Mutations in a nanobody modelled against a Hydrogenothermaceae DUF4325 protein

The target was a DUF4325 domain-containing protein from Hydrogenothermaceae.

Target sequence: MVVIKVKEIFNQDMLGSRENGLILRQKVEEELSRSSIVVIDFEGIDLTTQGFVDEFIGVLIREKGLDFVREHIKIKNASDFVKLIIQLVISYSKKAA

Starting nanobody, numbered sequentially along the chain: QVQLQESGGGLVQSGGSLRLSCAASRNSSSLNFMGWYRQAPGNQRELVASILLNGRTNYVDSVKGRFTISRDIAENTVYLQMNSLNPEDTAVYYCKGAVVGIDDYEYYWGKGTQVTVSS

The predicted pose of the binder on its target:
Amino acid sequence: MVVIKVKEIFNQDMLGSRENGLILRQKVEEELSRSSIVVIDFEGIDLTTQGFVDEFIGVLIREKGLDFVREHIKIKNASDFVKLIIQLVISYSKKAA
Amino acid sequence: QVQLQESGGGLVQSGGSLRLSCAASRNSSSLNFMGWYRQAPGNQRELVASILLNGRTNYVDSVKGRFTISRDIAENTVYLQMNSLNPEDTAVYYCKGAVVGIDDYEYYWGKGTQVTVSS
């Protein structure tokens, strides 16, 4: 089990852009080659854009399937705003898959 | 450019109440995140409460049940009702607003208002 602290990667309390979403996704993919479970800790992150979240997790759902993402990726300490965006992205990504 | 102006701070006795206001200057209802932060001497600035355009709220555990954030969207104003104040709540309180788009965001800080809770 590996924990990725998002605040430590970006050193910001608000996260945007697909470029940053890609950075996080690449980190997650790298850690999944070494561990069966990656915990992504959003402590200290007040909000994110939809594009950030889509690049980070939406792409993974569409490429690997929702069951894979649910089994291997855990979200911790996300604010209510971040949770809402994650839920939105999951909802439309599972339909597109 | 959005400017945020806090008001309502001051000196209050322990157990008392204060209501903070944060008004956005010359703005549409485009601010879809607003929040209150505080900074006590020697500490980092911390989130206290936040509210989304859809009305959903978030609170830090130390203020749950005592503080209430609310928003008047038509007036672009956010409020923090602070009840059962104790000396640990003494801090400069800052308003933060953000316009969060699909791919980017822009945020704004107020100048702060002092809250002092005496024993």

Every gain, loss and neutral effect described here, like every structure, was computed rather than measured.

Trial 1 made K96→Y in the nanobody's CDR3, and the predicted effect was negative. Neither the lysine nor the tyrosine version had a reliable binding pose, so contacts could not explain the difference. The starting design remained the incumbent, the best design so far.

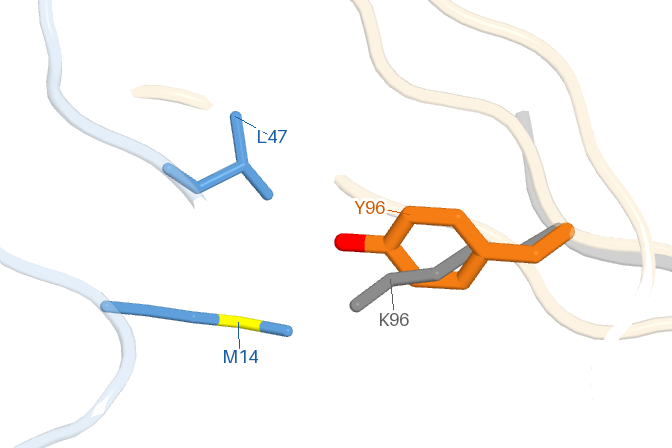
K96→Y near target M14 and L47, with the old binder laid onto the new pose; in close-ups the old side chain is gray, the new one orange and target residues blue. The close-ups each come from a single predicted structure, whose polar contacts are dashed; a bond that most other predictions lack is treated as absent in the text.

In trial 2, N58→Q in CDR2 had a positive predicted effect and became the incumbent. A credible pose emerged, in which Q58 hydrogen-bonded to target S79 and the backbone of target D46 and lay against target F81. Glutamine carries the same amide as asparagine on a longer chain, which probably brought these partners within reach.

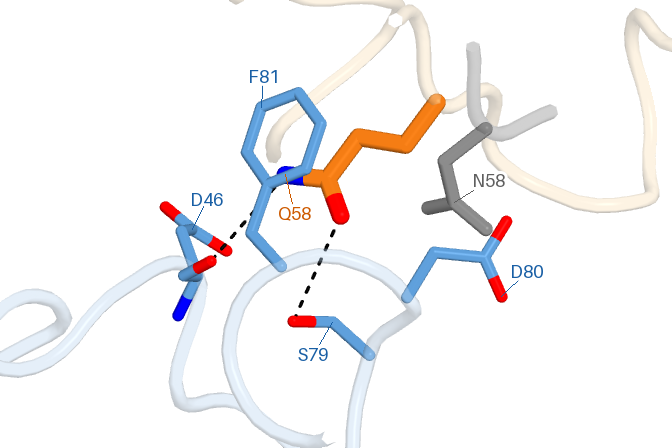
N58→Q with target D46, S79, D80 and F81.

Trial 3 tested Q58→E, with a strongly negative predicted effect. The pose that had included those hydrogen bonds was no longer dependable. Glutamate has the reach of glutamine but cannot donate a hydrogen bond to a backbone carbonyl, and its charge may have been repelled by target D46 and D80. Q58 was kept.

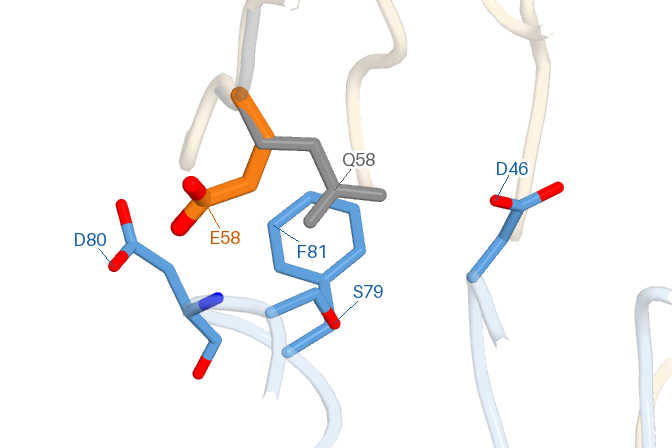
Q58→E, laid onto the earlier design's pose, with target D46, S79, D80 and F81.

For Y105→V in CDR3, trial 4, the predicted effect was strongly negative. The tyrosine had covered the target loop at M14, L15 and G16 and hydrogen-bonded to the M14 backbone, whereas the valine variant had no convincing pose. A short, branched side chain presumably could neither span that surface nor replace the bond, and Y105 stayed.

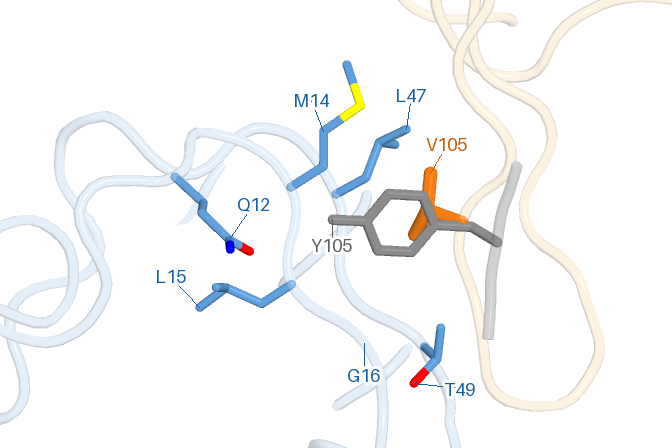
Y105→V with target Q12, M14, L15, G16, L47 and T49.

Trial 5 introduced G101→I in CDR3, and its predicted effect was negative by a wide margin. G101 had only grazed target T49, so direct contact did little to explain why the pose became uncertain. The loop may have needed the backbone freedom or small size of glycine, which was retained.

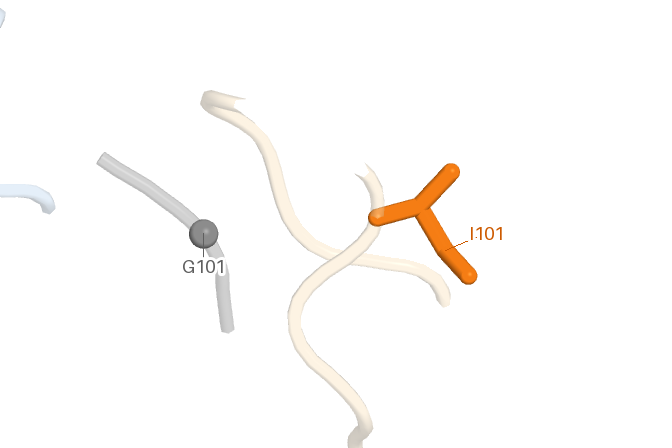
G101→I, laid onto the earlier design's pose, with no target residue close enough to draw.

In trial 6, F33→Y in CDR1 produced a large positive predicted effect and was carried forward. Both rings rested against target M14, L47 and F81, a hydrophobic patch well suited to an aromatic side chain. The added hydroxyl had no evident hydrogen-bond partner on the target, leaving the gain unexplained by contacts.

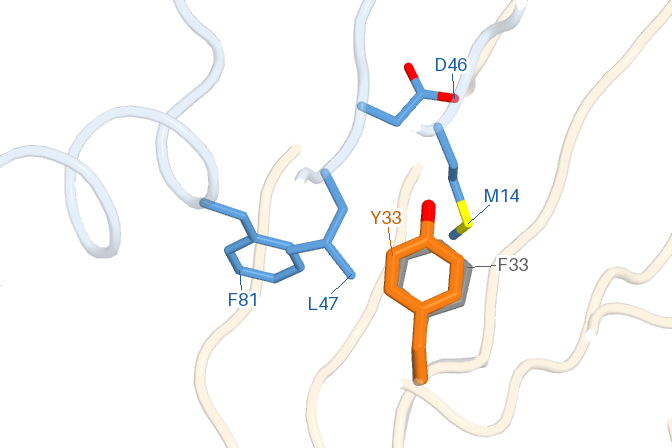
F33→Y with target M14, D46, L47 and F81.

Trial 7 combined L53→G + V100→I + I102→D, for a positive predicted effect, and all three entered the incumbent. Position 53 in CDR2 made no lasting target contact with either residue. In CDR3, V100 had touched target L47, while the larger I100 also reached M14. D102 kept the backbone-to-backbone hydrogen bonding with target Q50 and G51 but lost the backbone bond to T49. The neighboring binder residue D103 gained packing against target S17 and a hydrogen bond to the R18 backbone. Fuller hydrophobic packing and a reseated loop were both plausible causes, but no single mutation could be credited.

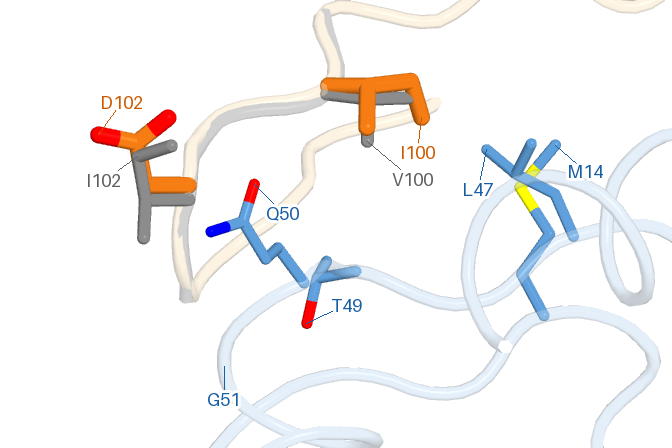
I102→D and V100→I with target M14, L47, T49, Q50 and G51.

The predicted effect of S29→V in trial 8 was neutral. Neither residue at this CDR1 position engaged the target consistently, so the added hydrophobic surface apparently had nothing to act on. The incumbent was unchanged.

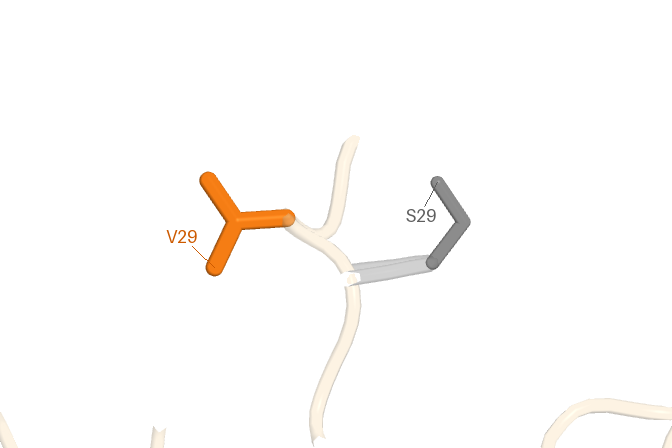
S29→V, with the old binder laid onto the new pose and no target residue close enough to draw.

Trial 9 made L52→R in CDR2, with essentially no predicted effect. Arginine packed against target F81 as leucine had, perhaps through the aliphatic part of its side chain. Binder Y33 exchanged its contact with F81 for packing and a hydrogen bond with target D46, and binder Y37 picked up target D13. These shifts brought no net benefit, and L52 was kept.

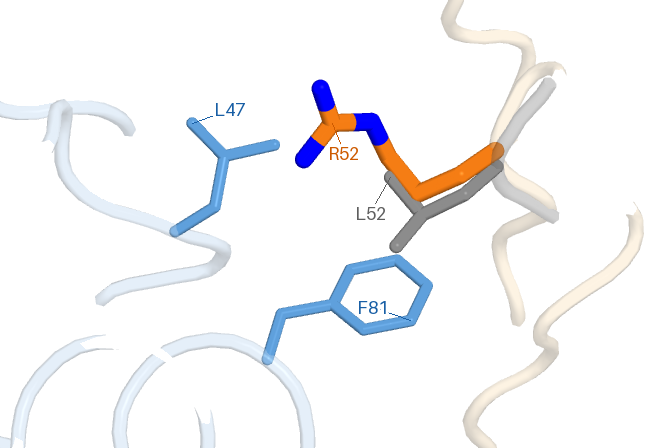
L52→R with target L47 and F81.

In trial 10, I100→A had a sharply negative predicted effect and was discarded. Isoleucine had bridged target M14 and L47, and with alanine no trustworthy pose remained. Since valine had also supported a pose, the site seemed to need more hydrophobic bulk than a methyl group could offer.

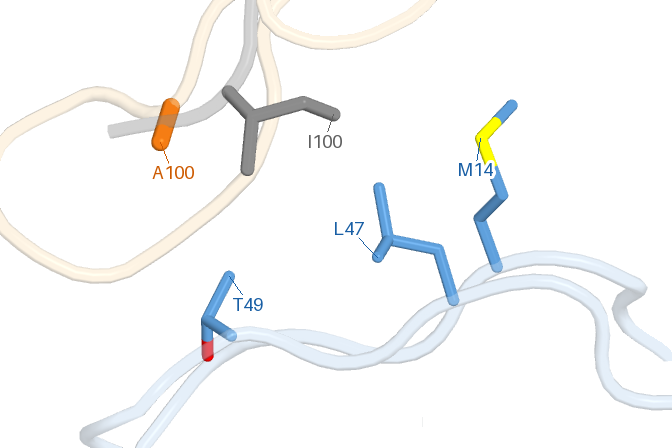
I100→A with target M14, L47 and T49.

Trial 11, I51→M in CDR2, was neutral in its predicted effect and was not adopted. Both side chains merely brushed target F81, suggesting a peripheral role. Binder Y105 lost a hydrogen bond to target Q12 at no apparent cost.

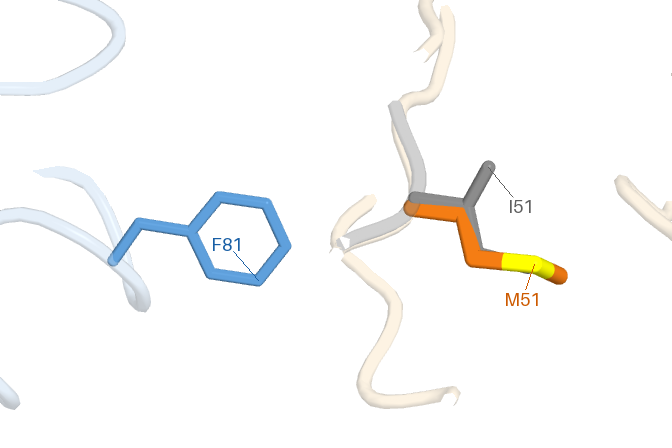
I51→M with target F81.

The reversion Y33→F in trial 12 gave a negative predicted effect. Phenylalanine still met target M14 and F81 but no longer L47. This agreed with the preference seen in trial 6, and the hydroxyl may have helped position the ring, although phenylalanine had reached L47 in that earlier background. Y33 stayed.

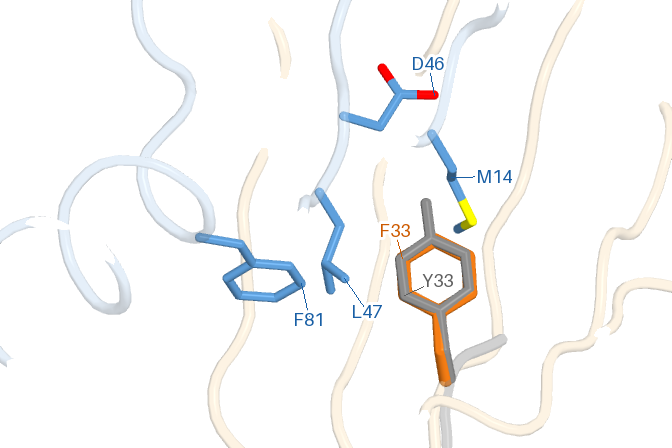
Y33→F with target M14, D46, L47 and F81.

Trial 13 reverted Q58→N, and the predicted effect was negative. In the incumbent, Q58 hydrogen-bonded to target S79 and the backbones of D46, D80 and F81, and packed against D80 and F81. Asparagine managed only hydrogen bonding to D46 and packing against F81. Binder Y33 moved from target F81 to D46, while binder Y37 gave up its packing and hydrogen bond with D46 and touched D13. The shorter amide seemed unable to span the site, so Q58 was retained.

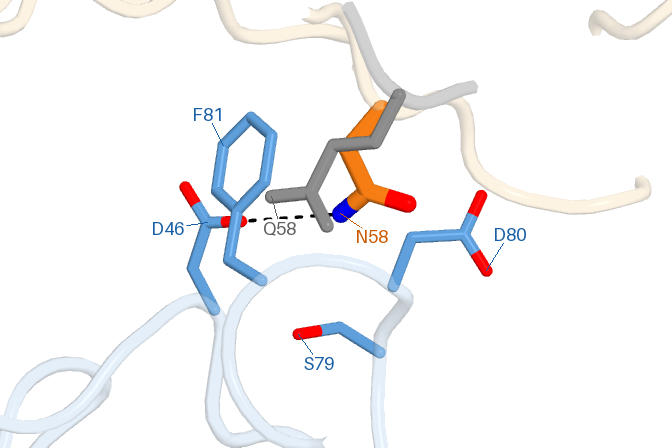
Q58→N with target D46, S79, D80 and F81.

With Y107→S in CDR3, trial 14 returned a positive predicted effect and a new incumbent. Neither residue held a stable contact with the target, but binder D104 now packed against target S17. The benefit was probably indirect, with removal of the ring letting the loop settle differently.

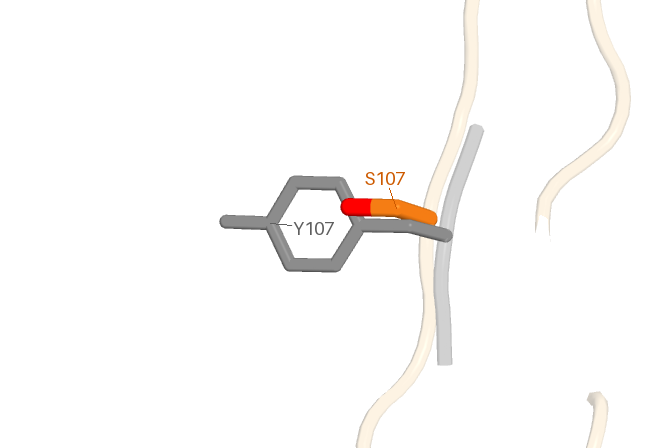
Y107→S, with no target residue close enough to draw.

Trial 15 tested Y105→M, whose predicted effect was negative. Methionine preserved packing against target M14 and L15 but lost G16, T49 and the hydrogen bond to the M14 backbone. Elsewhere in CDR3, A98 lost contact with target M14, D103 its backbone bond to T49, and D104 its contact with S17. A flexible hydrophobic chain thus appeared to be only a partial substitute for a ring that also supported the surrounding loop. Y105 was kept.

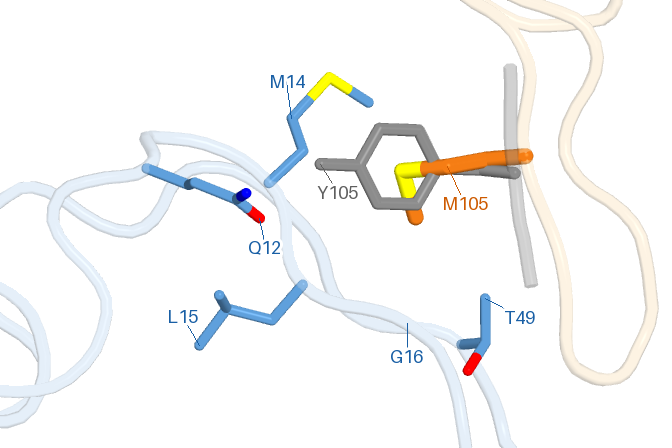
Y105→M with target Q12, M14, L15, G16 and T49.

In trial 16, L52→P + I100→V + Y105→H had a strongly negative predicted effect and was rejected. Proline lost the contact with target F81, and valine held target L47 but not M14. Histidine kept both packing and hydrogen bonding with M14 but gave up L15, G16 and T49. Binder Y33 also left target F81, and Q58 lost its bonds to S79 and the D46 backbone. Packing thinned at all three mutated sites, and the loss could not be assigned to any one of them.

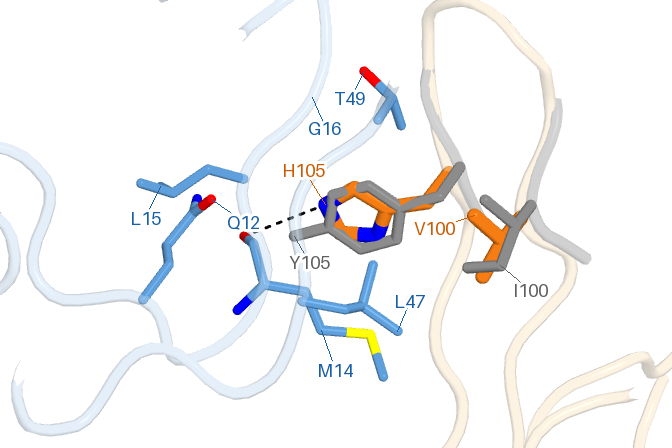
Y105→H and I100→V with target Q12, M14, L15, G16, L47 and T49.

The best design overall came from trial 14 and carried F33→Y + L53→G + N58→Q + V100→I + I102→D + Y107→S. Its predicted effect relative to the start was strongly positive, and its interface was modelled with confidence.

Final nanobody: QVQLQESGGGLVQSGGSLRLSCAASRNSSSLNYMGWYRQAPGNQRELVASILGNGRTQYVDSVKGRFTISRDIAENTVYLQMNSLNPEDTAVYYCKGAVIGDDDYESYWGKGTQVTVSS

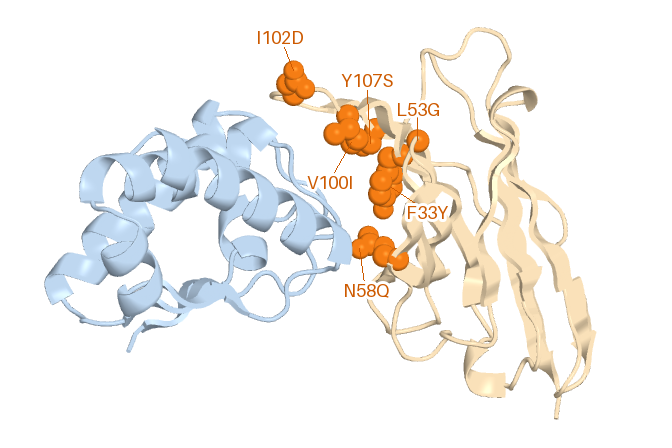
The final complex, with the target pale blue, the binder pale orange and side chains that differ from the start as orange spheres.

The predictions favored covering target M14, L47 and F81 with tyrosine at binder position 33 and a bulky aliphatic residue such as isoleucine at 100. They also favored the long, neutral amide of glutamine at 58, bonding to target D46 and the S79 to F81 stretch, and tyrosine at 105, lying across target M14 to G16 and bonding to the backbone. In the final model, binder K96 formed a salt bridge with target D13, framework Y37 and L47 met target D46, and binder L52 and R56 packed against target F81 and L84, respectively. The CDR3 backbone at D102 and D103 hydrogen-bonded to target G51, S17 and T49, and the predictions preferred glycine at 101 and serine at 107 around it. The substitutions tried at 29 and 51, and arginine at 52, were tolerated without gain. The changes to avoid, on these predictions, were an acidic or shorter residue at 58, phenylalanine at 33, tyrosine at 96, alanine at 100, a bulky residue at 101 and loss of the tyrosine at 105.